# Engineering an antibody Fv against a DUF1871 protein

The target, a DUF1871 domain-containing protein from Planomicrobium (possibly a single domain of it): MVNEEMNKQAGIIMEEWDPLALGGGMYSNPIIDVIEQLQLLDDPSGLAKQIQSIYQISFGIWIPLEKCVAVSYKLLALKFEAKNII

The starting antibody Fv: VH: QVQLVQSGGEVKKPGASVKVSCKASGYTSTDSVTSWVRQAPGQGLEWMGWIVPKIGLTKYAQKVQGRVSMTIDTHTSTANMELRSLRSDDTAVYYCAKLFRLPTSSGSRYYMPVWGQGTTVTVSS VL: DVVMTQSPLSLPVTLGQPASISCRSSQSLPEYITRFSLSWFQQRPGQSPRRLIYKISNRDSGVPDRFSGSGSGTDFTLKISRVEAEDVGVYYCMQTFNGTMTFGGGTKVEIK

The two are predicted to dock like this:
Amino acid sequence: MVNEEMNKQAGIIMEEWDPLALGGGMYSNPIIDVIEQLQLLDDPSGLAKQIQSIYQISFGIWIPLEKCVAVSYKLLALKFEAKNII
Amino acid sequence: QVQLVQSGGEVKKPGASVKVSCKASGYTSTDSVTSWVRQAPGQGLEWMGWIVPKIGLTKYAQKVQGRVSMTIDTHTSTANMELRSLRSDDTAVYYCAKLFRLPTSSGSRYYMPVWGQGTTVTVSS
Amino acid sequence: DVVMTQSPLSLPVTLGQPASISCRSSQSLPEYITRFSLSWFQQRPGQSPRRLIYKISNRDSGVPDRFSGSGSGTDFTLKISRVEAEDVGVYYCMQTFNGTMTFGGGTKVEIK
Repeated sequence: MVNEEMNKQAGIIMEEWDPLALGGGMYSNPIIDVIEQLQLLDDPSGLAKQIQSIYQISFGIWIPLEKCVAVSYKLLALKFEAKNII
Repeated sequence: QVQLVQSGGEVKKPGASVKVSCKASGYTSTDSVTSWVRQAPGQGLEWMGWIVPKIGLTKYAQKVQGRVSMTIDTHTSTANMELRSLRSDDTAVYYCAKLFRLPTSSGSRYYMPVWGQGTTVTVSS
Repeated sequence: DVVMTQSPLSLPVTLGQPASISCRSSQSLPEYITRFSLSWFQQRPGQSPRRLIYKISNRDSGVPDRFSGSGSGTDFTLKISRVEAEDVGVYYCMQTFNGTMTFGGGTKVEIK
């Protein structure tokens, strides 16, 4: 699978992000969806809006967009680094 | 030293309700999740649900959905679990557990659950 | 509906010998989800439960290094390299998936 290592590292970032302070293993479905969006998007603002929407659907809570932007930059930095290796 | 102190044991009749409290004492710098787990006599652990303080987000186990309510008073650091419409198979020791942040050399997040002493609830006619 | 199946149910062990406890999940998940989902708990006689291992293999603070966790996919193992008298108790695996927590049925460790 293309970028299997990227997905693993992205999953670690998203589990450690833990924006609602729930502890590990509490975000399974939203993280799967975010990693899918990471495959499709290269724009930090667009990815952040998707992350915000995904977590709102899962929890009924709007995470502040600035937090979503911060984690989007981390994910895209990982994606950009993976492209440069390949 | 961080401790969770639970309310005392209770004897209830079928159809009644019970409210178990769980008070955190000592230092805590986190507003992390409080979980509730029960253990029937001679049986294993059964998760009941959790609550996130401040925002009040809850999740309940399907088996108790509709009969359980969890709240937390952040001013007193006290979590409460109410179980309604009690049945004899609700007889159990009820535990609370809360995450506590521990220092790490890397400064990364590490949370260790600390457990209350347990509250015995007996449901009998 | 995750079901966690532990084996054995009872494990008598000679003091100083290894112990191995298995846990199987009914649900297969991506590795990056599975990694964060699995914990092990110890309950000594008459005491509250205590987490030993999180994230499959990470020991909690104060847990002796004779405890180790491993596994992937749906199969997980807790090992005690040399059982001590204080290790008597019931051990539970637990998997979280999307905030739902499921315990295994428990494995009772006893000294022969």

The prefixes H: and L: mark the binder's heavy and light chains, and unprefixed residues belong to the target. Numbering is sequential along each chain. Every structure and every effect on binding described here comes from computation rather than experiment.

The site comprises a loop, roughly Asp18 to Met26, its flanking helices, and a patch around Phe59 and Ile61. In the starting design, H:Trp50, H:Val52, H:Ile55 and H:Leu57 cover the hydrophobic residues Leu22, Met26, Phe59 and Ile61, while H:Arg109 pairs with Asp18. CDR-L1 lies against the helices, and CDR-L3 follows the stretch from Gly25 to Asn29.

## 1. H:Leu99, L:Asn98 and L:Gly99

Changing H:leucine 99 to aspartate, L:asparagine 98 to threonine and L:glycine 99 to tryptophan is predicted to reduce affinity for the target. The variant cannot be placed reliably, so its contacts are unknown. It may disturb the hydrogen bonds from L:Asn98 to Ser28 and Asn29, crowd Gly25, or bury a charge near Leu22. The starting design remains the current lead.

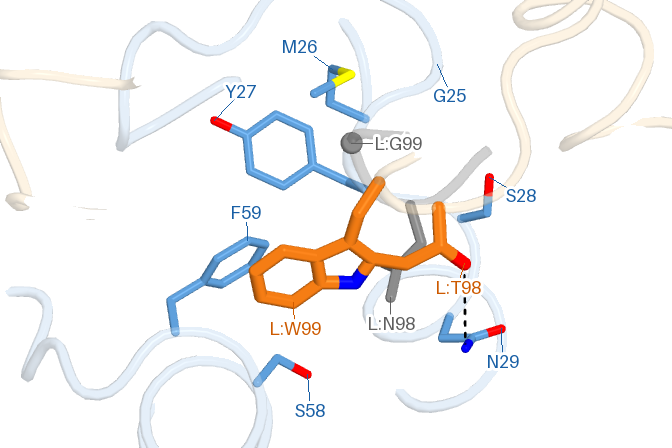
L:asparagine 98 to threonine and L:glycine 99 to tryptophan, with old side chains gray, new ones orange, and target residues including Gly25, Ser28 and Asn29 blue. These views use one predicted model apiece and draw its polar contacts as dashes; only those that persist from model to model count as bonds in the text.

## 2. H:Arg109 and L:Ser37

H:arginine 109 to glutamate with L:serine 37 to tyrosine is likely, relative to the current lead, to be detrimental to binding. The arginine forms a salt bridge with Asp18 and hydrogen-bonds to its backbone, whereas glutamate would be expected to repel it. Tyrosine may also be too large beside Gly25, but no dependable structure emerges to test either idea.

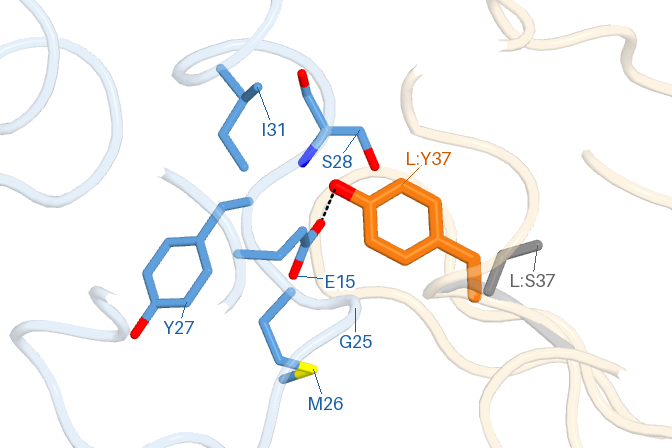
L:serine 37 to tyrosine, shown with Glu15, Gly25 and Ser28.

## 3. L:Tyr32 and L:Phe36

With L:tyrosine 32 changed to tryptophan and L:phenylalanine 36 to tyrosine, the variant is predicted to perform on a par with the current lead. Tryptophan keeps Gly11, Ile31 and Ile35 but loses Asn7. The new tyrosine retains Ile12 and Glu15 and adds a hydrogen bond to Glu16. Neighboring L:Pro30 and L:Ile33 lose some packing, so gains and losses may cancel. Neither change is kept.

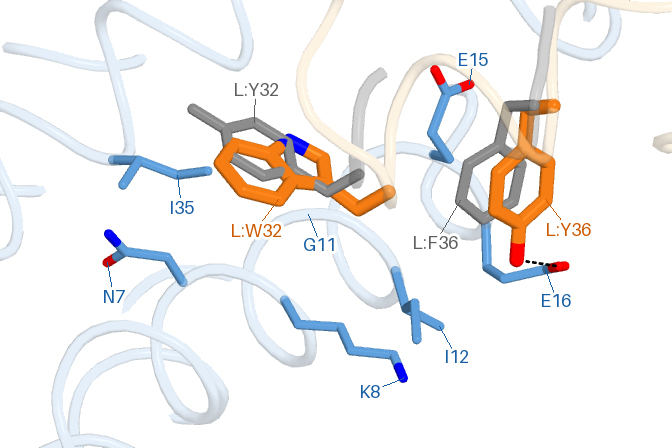
L:tyrosine 32 to tryptophan and L:phenylalanine 36 to tyrosine, shown with Asn7, Ile12, Glu16 and Ile35.

## 4. H:Val33, L:Phe36 and L:Gly99

Changing H:valine 33 to phenylalanine, L:phenylalanine 36 to leucine and L:glycine 99 to lysine is neutral with respect to predicted affinity. H:Phe33 rests on Leu22 and Met26, and L:Lys99 reaches Phe59 and the Ser58 backbone, where both original residues only graze the target. The loss of contact between L:Leu36 and Ile12, and between L:Met101 and Met26, may offset this. The lead is unchanged.

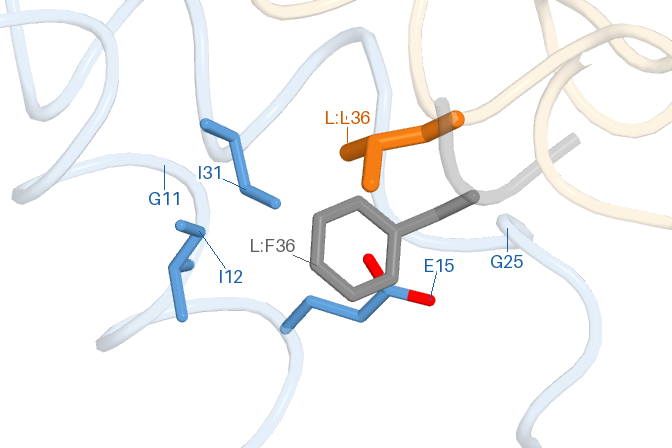
L:phenylalanine 36 to leucine, shown with Ile12, Glu15 and Ile31.

## 5. H:Leu57 and L:Tyr32

H:leucine 57 to phenylalanine with L:tyrosine 32 to leucine is expected to be highly detrimental to binding. In the lead, H:Leu57 meets Phe59, and L:Tyr32 spans Asn7, Gly11, Ile31 and Ile35. Leucine may be too small to bridge these helices, although the variant's binding mode is uncertain and either change could be responsible.

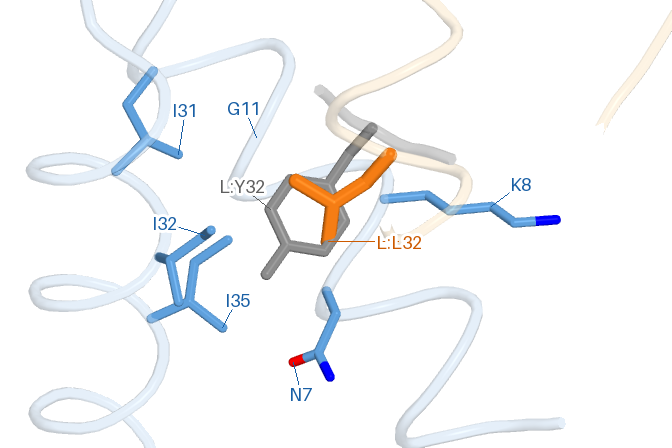
L:tyrosine 32 to leucine, shown with Asn7, Gly11, Ile31 and Ile35.

## 6. L:Pro30, L:Phe36 and L:Asn98

The variant combining L:proline 30 to isoleucine, L:phenylalanine 36 to leucine and L:asparagine 98 to isoleucine is predicted to perform far worse than the current lead. It has no well-defined position on the target. Since L:Leu36 also appears in neutral variant 4, suspicion falls on losing the rigid proline against Ile32 or the polar asparagine beside Asn29.

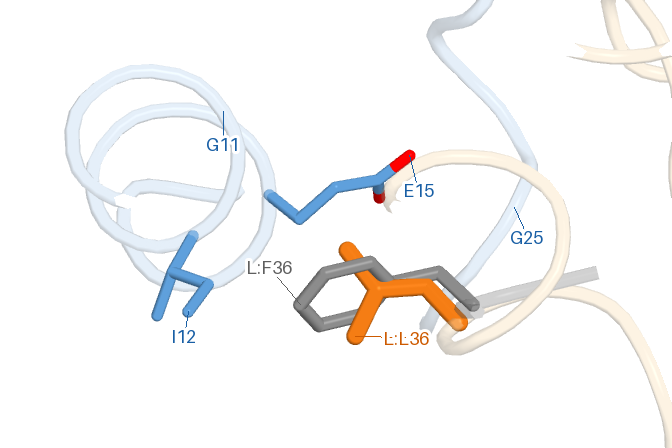
L:phenylalanine 36 to leucine near Ile12 and Glu15, with the variant superimposed on the earlier design's pose.

## 7. H:Val52, H:Leu57 and L:Tyr32

Changing H:valine 52 to alanine, H:leucine 57 to asparagine and L:tyrosine 32 to phenylalanine reduces computed affinity. Packing against Leu22 and Phe59 dwindles to glancing contact, suggesting that small or polar side chains cover this hydrophobic patch poorly. L:Phe32 trades Gly11 and Ile31 for Ile32, and the salt bridge from H:Arg109 to Asp18 also disappears.

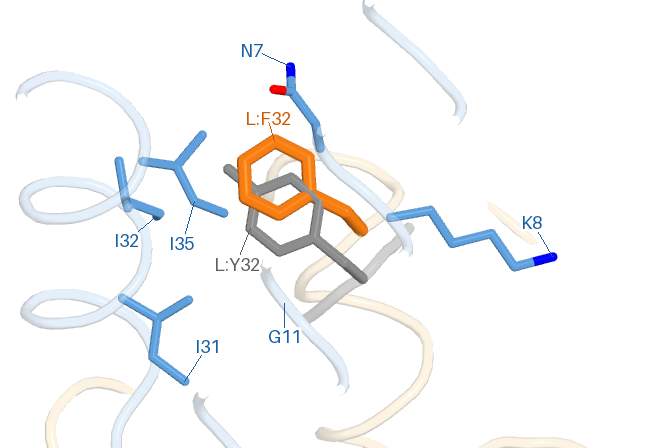
L:tyrosine 32 to phenylalanine, shown with Asn7, Ile31, Ile32 and Ile35.

## 8. L:Tyr32, L:Ile33 and L:Met101

Together, L:tyrosine 32 to valine, L:isoleucine 33 to arginine and L:methionine 101 to leucine are predicted to be strongly detrimental to binding. The modelled complex is unreliable, leaving only the old contacts as a guide. The changes remove the ring between the helices, introduce charge beside Ile31 and Ile32, and reshape a side chain that touches Met26.

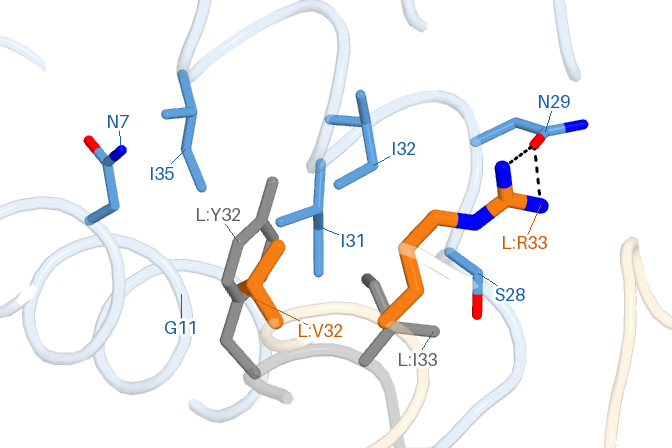
L:tyrosine 32 to valine and L:isoleucine 33 to arginine, shown with Ser28, Ile31, Ile32 and Ile35.

## 9. H:Val52, L:Ile33 and L:Thr96

With H:valine 52 changed to methionine, L:isoleucine 33 to arginine and L:threonine 96 to phenylalanine, the variant is expected to perform much worse than the current lead. No trustworthy arrangement is found. Arginine again replaces a hydrophobic contact with Ile31 and Ile32, while the larger residues may not fit where H:Val52 meets Leu22 and L:Thr96 meets Gly25.

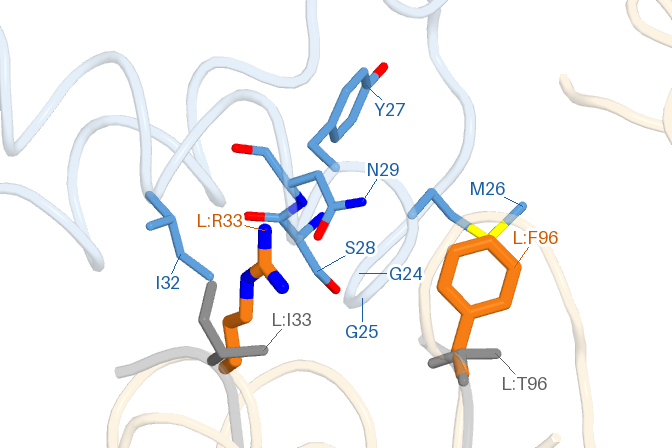
L:isoleucine 33 to arginine and L:threonine 96 to phenylalanine near Gly25, Ser28 and Ile32, with the variant overlaid on the earlier design's pose.

## 10. H:Ser32, L:Glu31 and L:Phe36

Changing H:serine 32 to asparagine, L:glutamate 31 to tryptophan and L:phenylalanine 36 to leucine lowers predicted affinity. Asparagine, like serine, only brushes Ala21, and tryptophan finds no stable partner. L:Arg35 takes over the Ile12 contact that leucine gives up, but L:Tyr32 loses Ile31. Poorer packing on the helices is a plausible cause.

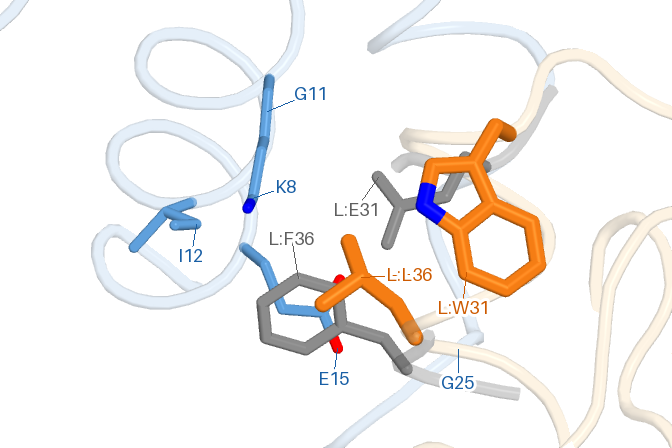
L:phenylalanine 36 to leucine and L:glutamate 31 to tryptophan, shown with Lys8, Ile12 and Glu15.

## 11. H:Ser32, H:Arg109 and L:Phe36

H:serine 32 to lysine, H:arginine 109 to valine and L:phenylalanine 36 to leucine are together expected to be detrimental to binding. Lysine remains peripheral at Ala21, leucine again loses Ile12, and L:Tyr32 slips off Ile31. Valine cannot reproduce arginine's salt bridge or hydrogen bond with Asp18, which probably contributes, as variant 2 also suggests.

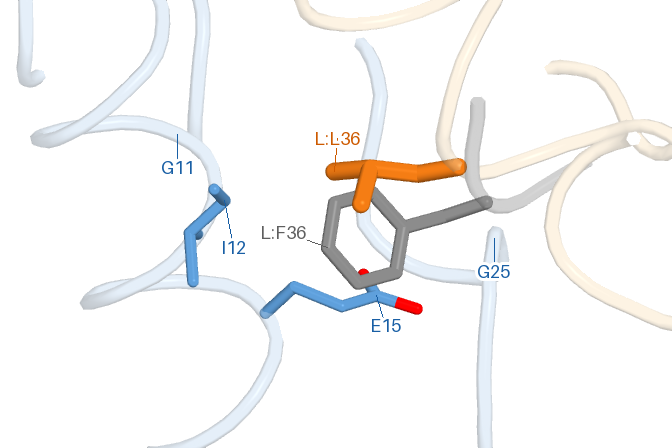
L:phenylalanine 36 to leucine, shown with Gly11, Ile12 and Glu15.

## 12. H:Leu57, L:Phe97 and L:Asn98

The variant carrying H:leucine 57 to isoleucine, L:phenylalanine 97 to isoleucine and L:asparagine 98 to lysine is predicted to perform far worse than the current lead. The original residues contact Phe59, Ser28 and Asn29, and the new contacts cannot be assigned. As in variants 1 and 6, the compact amide of L:Asn98 may be hard to replace beside the target backbone.

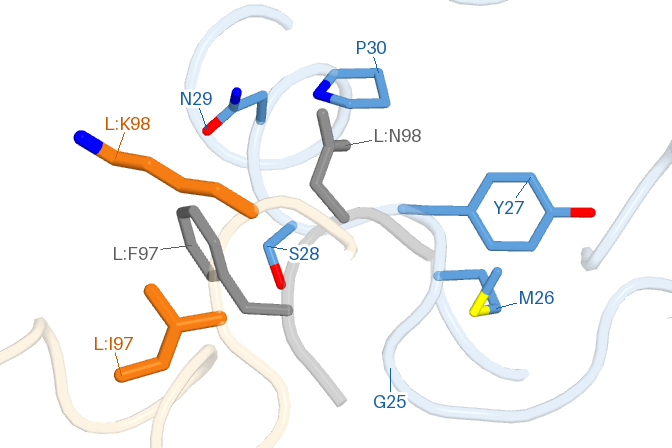
L:asparagine 98 to lysine and L:phenylalanine 97 to isoleucine, shown with Gly25 through Pro30.

## 13. L:Glu31 and L:Phe97

Changing L:glutamate 31 to lysine and L:phenylalanine 97 to tryptophan leaves computed affinity about the same. Lysine skims Glu4 where glutamate skims Lys8, so charge seems to matter little at this edge. Tryptophan preserves the aromatic contact with Ser28, although L:Tyr32 loses Ile31. The starting design is still the lead.

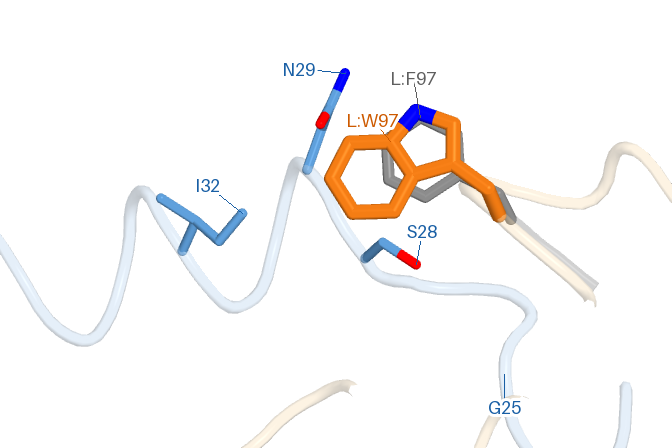
L:phenylalanine 97 to tryptophan, shown with Ser28, Asn29 and Ile32.

## 14. H:Val33

H:valine 33 to arginine is predicted, relative to the current lead, to be beneficial for binding. Valine scarcely reaches Ala21 and Leu22, whereas arginine lies against Met26 and hydrogen-bonds to the Leu22 backbone. Its long stem and polar tip appear to suit a loop offering both hydrophobic surface and backbone oxygens. L:Met101 loses Met26, but L:Asn98 and L:Gly99 gain backbone hydrogen bonds with Gly25. This variant becomes the current lead.

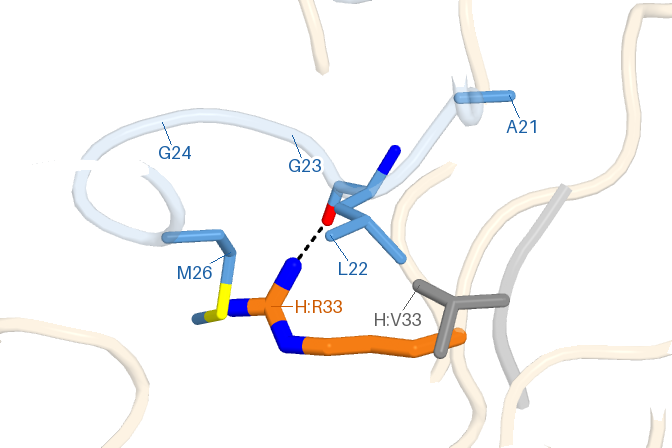
H:valine 33 to arginine, shown with Ala21, Leu22 and Met26.

## 15. H:Tyr111, L:Tyr32 and L:Phe97

With H:tyrosine 111 changed to valine, L:tyrosine 32 to proline and L:phenylalanine 97 to tyrosine, the variant is expected to perform worse than the current lead. In that lead, H:Tyr111 hydrogen-bonds to Asp18 and rests on Gly23, and valine does neither. Proline shifts to Lys8, Gly11 and Ile12, abandoning Asn7, Ile31, Ile32 and Ile35. A new hydrogen bond from L:Tyr97 to Asn29 apparently cannot compensate.

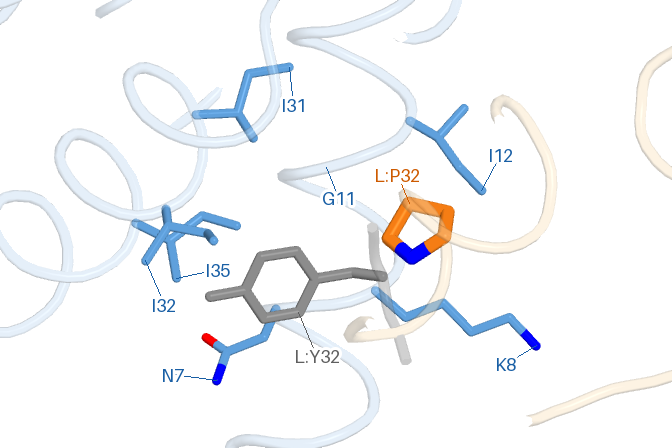
L:tyrosine 32 to proline, shown with Lys8, Gly11, Ile12, Ile31 and Ile35.

## 16. H:Arg101 and L:Thr96

Changing H:arginine 101 to tryptophan and L:threonine 96 to valine greatly enhances predicted affinity. Direct contacts explain little: tryptophan only grazes Ala21, where arginine has no lasting contact, and valine meets Gly25 just as the similarly shaped threonine does. The benefit may be indirect, since H:Ser32 and H:Tyr111 gain hydrogen bonds to the Ala21 backbone, H:Arg109 settles against Ala21, and L:Arg35 no longer sits near the like-charged Lys8. Both changes join H:Arg33 in the current lead.

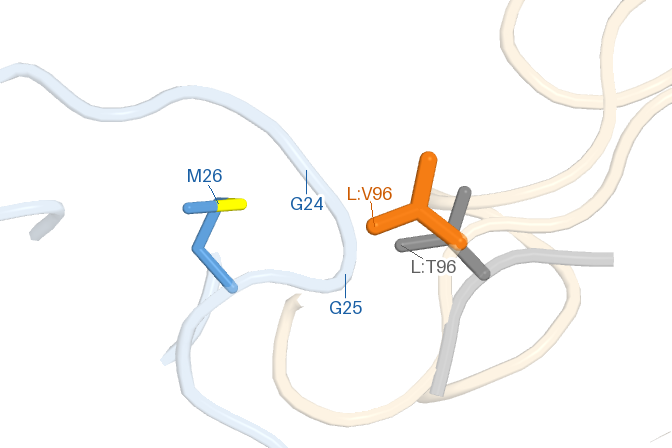
L:threonine 96 to valine, shown with Gly24, Gly25 and Met26.

## 17. H:Ser29, H:Thr30 and L:Ile33

H:serine 29 to isoleucine, H:threonine 30 to glutamate and L:isoleucine 33 to leucine are together expected to benefit binding. Neither heavy-chain position engages the target steadily, before or after. In the lead, L:Ile33 rests only on Ser28, while the differently branched leucine also reaches Ile31 and Ile32. L:Pro30 gains Ile32 and L:Phe36 gains Gly24, so closer CDR-L1 packing may outweigh a lost hydrogen bond from H:Tyr111 to Ala21. All three changes are carried forward.

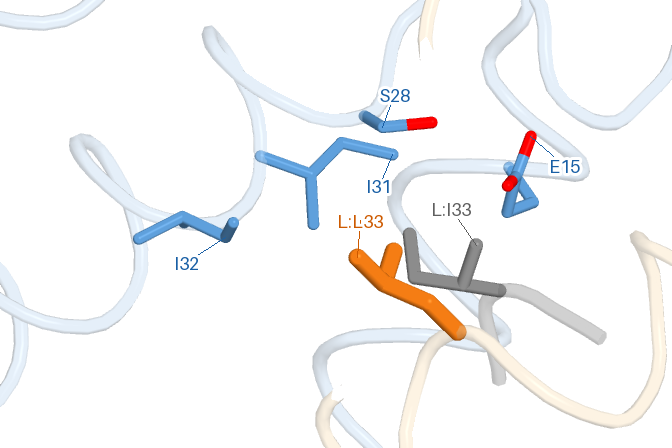
L:isoleucine 33 to leucine, shown with Ser28, Ile31 and Ile32.

## 18. H:Tyr111

The H:tyrosine 111 to threonine variant is predicted to perform worse than the current lead. Tyrosine lies along Ala21, Leu22 and Gly23, hydrogen-bonding to Asp18 and the loop backbone. Threonine makes no persistent contact, and H:Ser32 and H:Arg109 also lose interactions with Ala21. This isolated change suggests that the long aromatic side chain both grips the loop and supports its neighbors, so tyrosine stays.

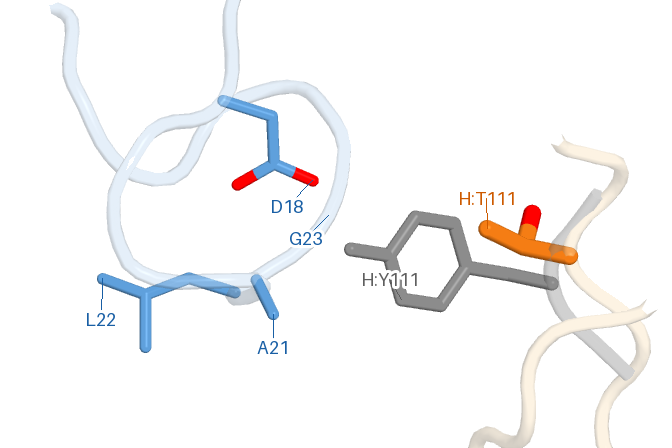
H:tyrosine 111 to threonine, shown with Asp18, Ala21, Leu22 and Gly23.

## The final design and what the target wants

The best design is variant 17, which carries H:Ile29, H:Glu30, H:Arg33, H:Trp101, L:Leu33 and L:Val96. Its interface is modelled with confidence, and it is predicted to bind far better than the starting design.

Its sequence: VH: QVQLVQSGGEVKKPGASVKVSCKASGYTIEDSRTSWVRQAPGQGLEWMGWIVPKIGLTKYAQKVQGRVSMTIDTHTSTANMELRSLRSDDTAVYYCAKLFWLPTSSGSRYYMPVWGQGTTVTVSS VL: DVVMTQSPLSLPVTLGQPASISCRSSQSLPEYLTRFSLSWFQQRPGQSPRRLIYKISNRDSGVPDRFSGSGSGTDFTLKISRVEAEDVGVYYCMQVFNGTMTFGGGTKVEIK

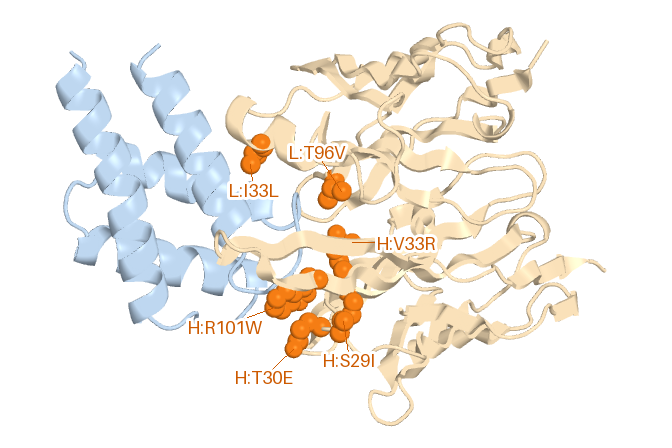
The whole final complex, with the target pale blue, the binder pale orange, and side chains that differ from the start as orange spheres.

At the target's loop, the predictions favor long side chains that combine packing with hydrogen bonding. The clearest cases, each tested alone, are H:Arg33 at Leu22 and Met26, and H:Tyr111 from Asp18 to Gly23. Grouped changes also support a positive H:Arg109 opposite Asp18, a compact L:Val96 at Gly25 together with H:Trp101, and the amide of L:Asn98 at Ser28 and Asn29.

Around the loop, they favor hydrophobic coverage: a large aromatic such as L:Tyr32 between the helices, aliphatic L:Leu33 on Ile31 and Ile32, and rings such as L:Phe36 on Ile12 and L:Phe97 on Ser28. H:Val52 and H:Leu57 provide similar cover for Leu22 and Phe59.

The predictions argue against shortening H:Tyr111. Less certainly, because the changes come in groups, they also disfavor removing the charge of H:Arg109, replacing L:Asn98, losing the ring of L:Tyr32, placing arginine beside Ile31 and Ile32, putting a bulky ring in place of L:Val96, or covering Leu22 and Phe59 with small or polar residues.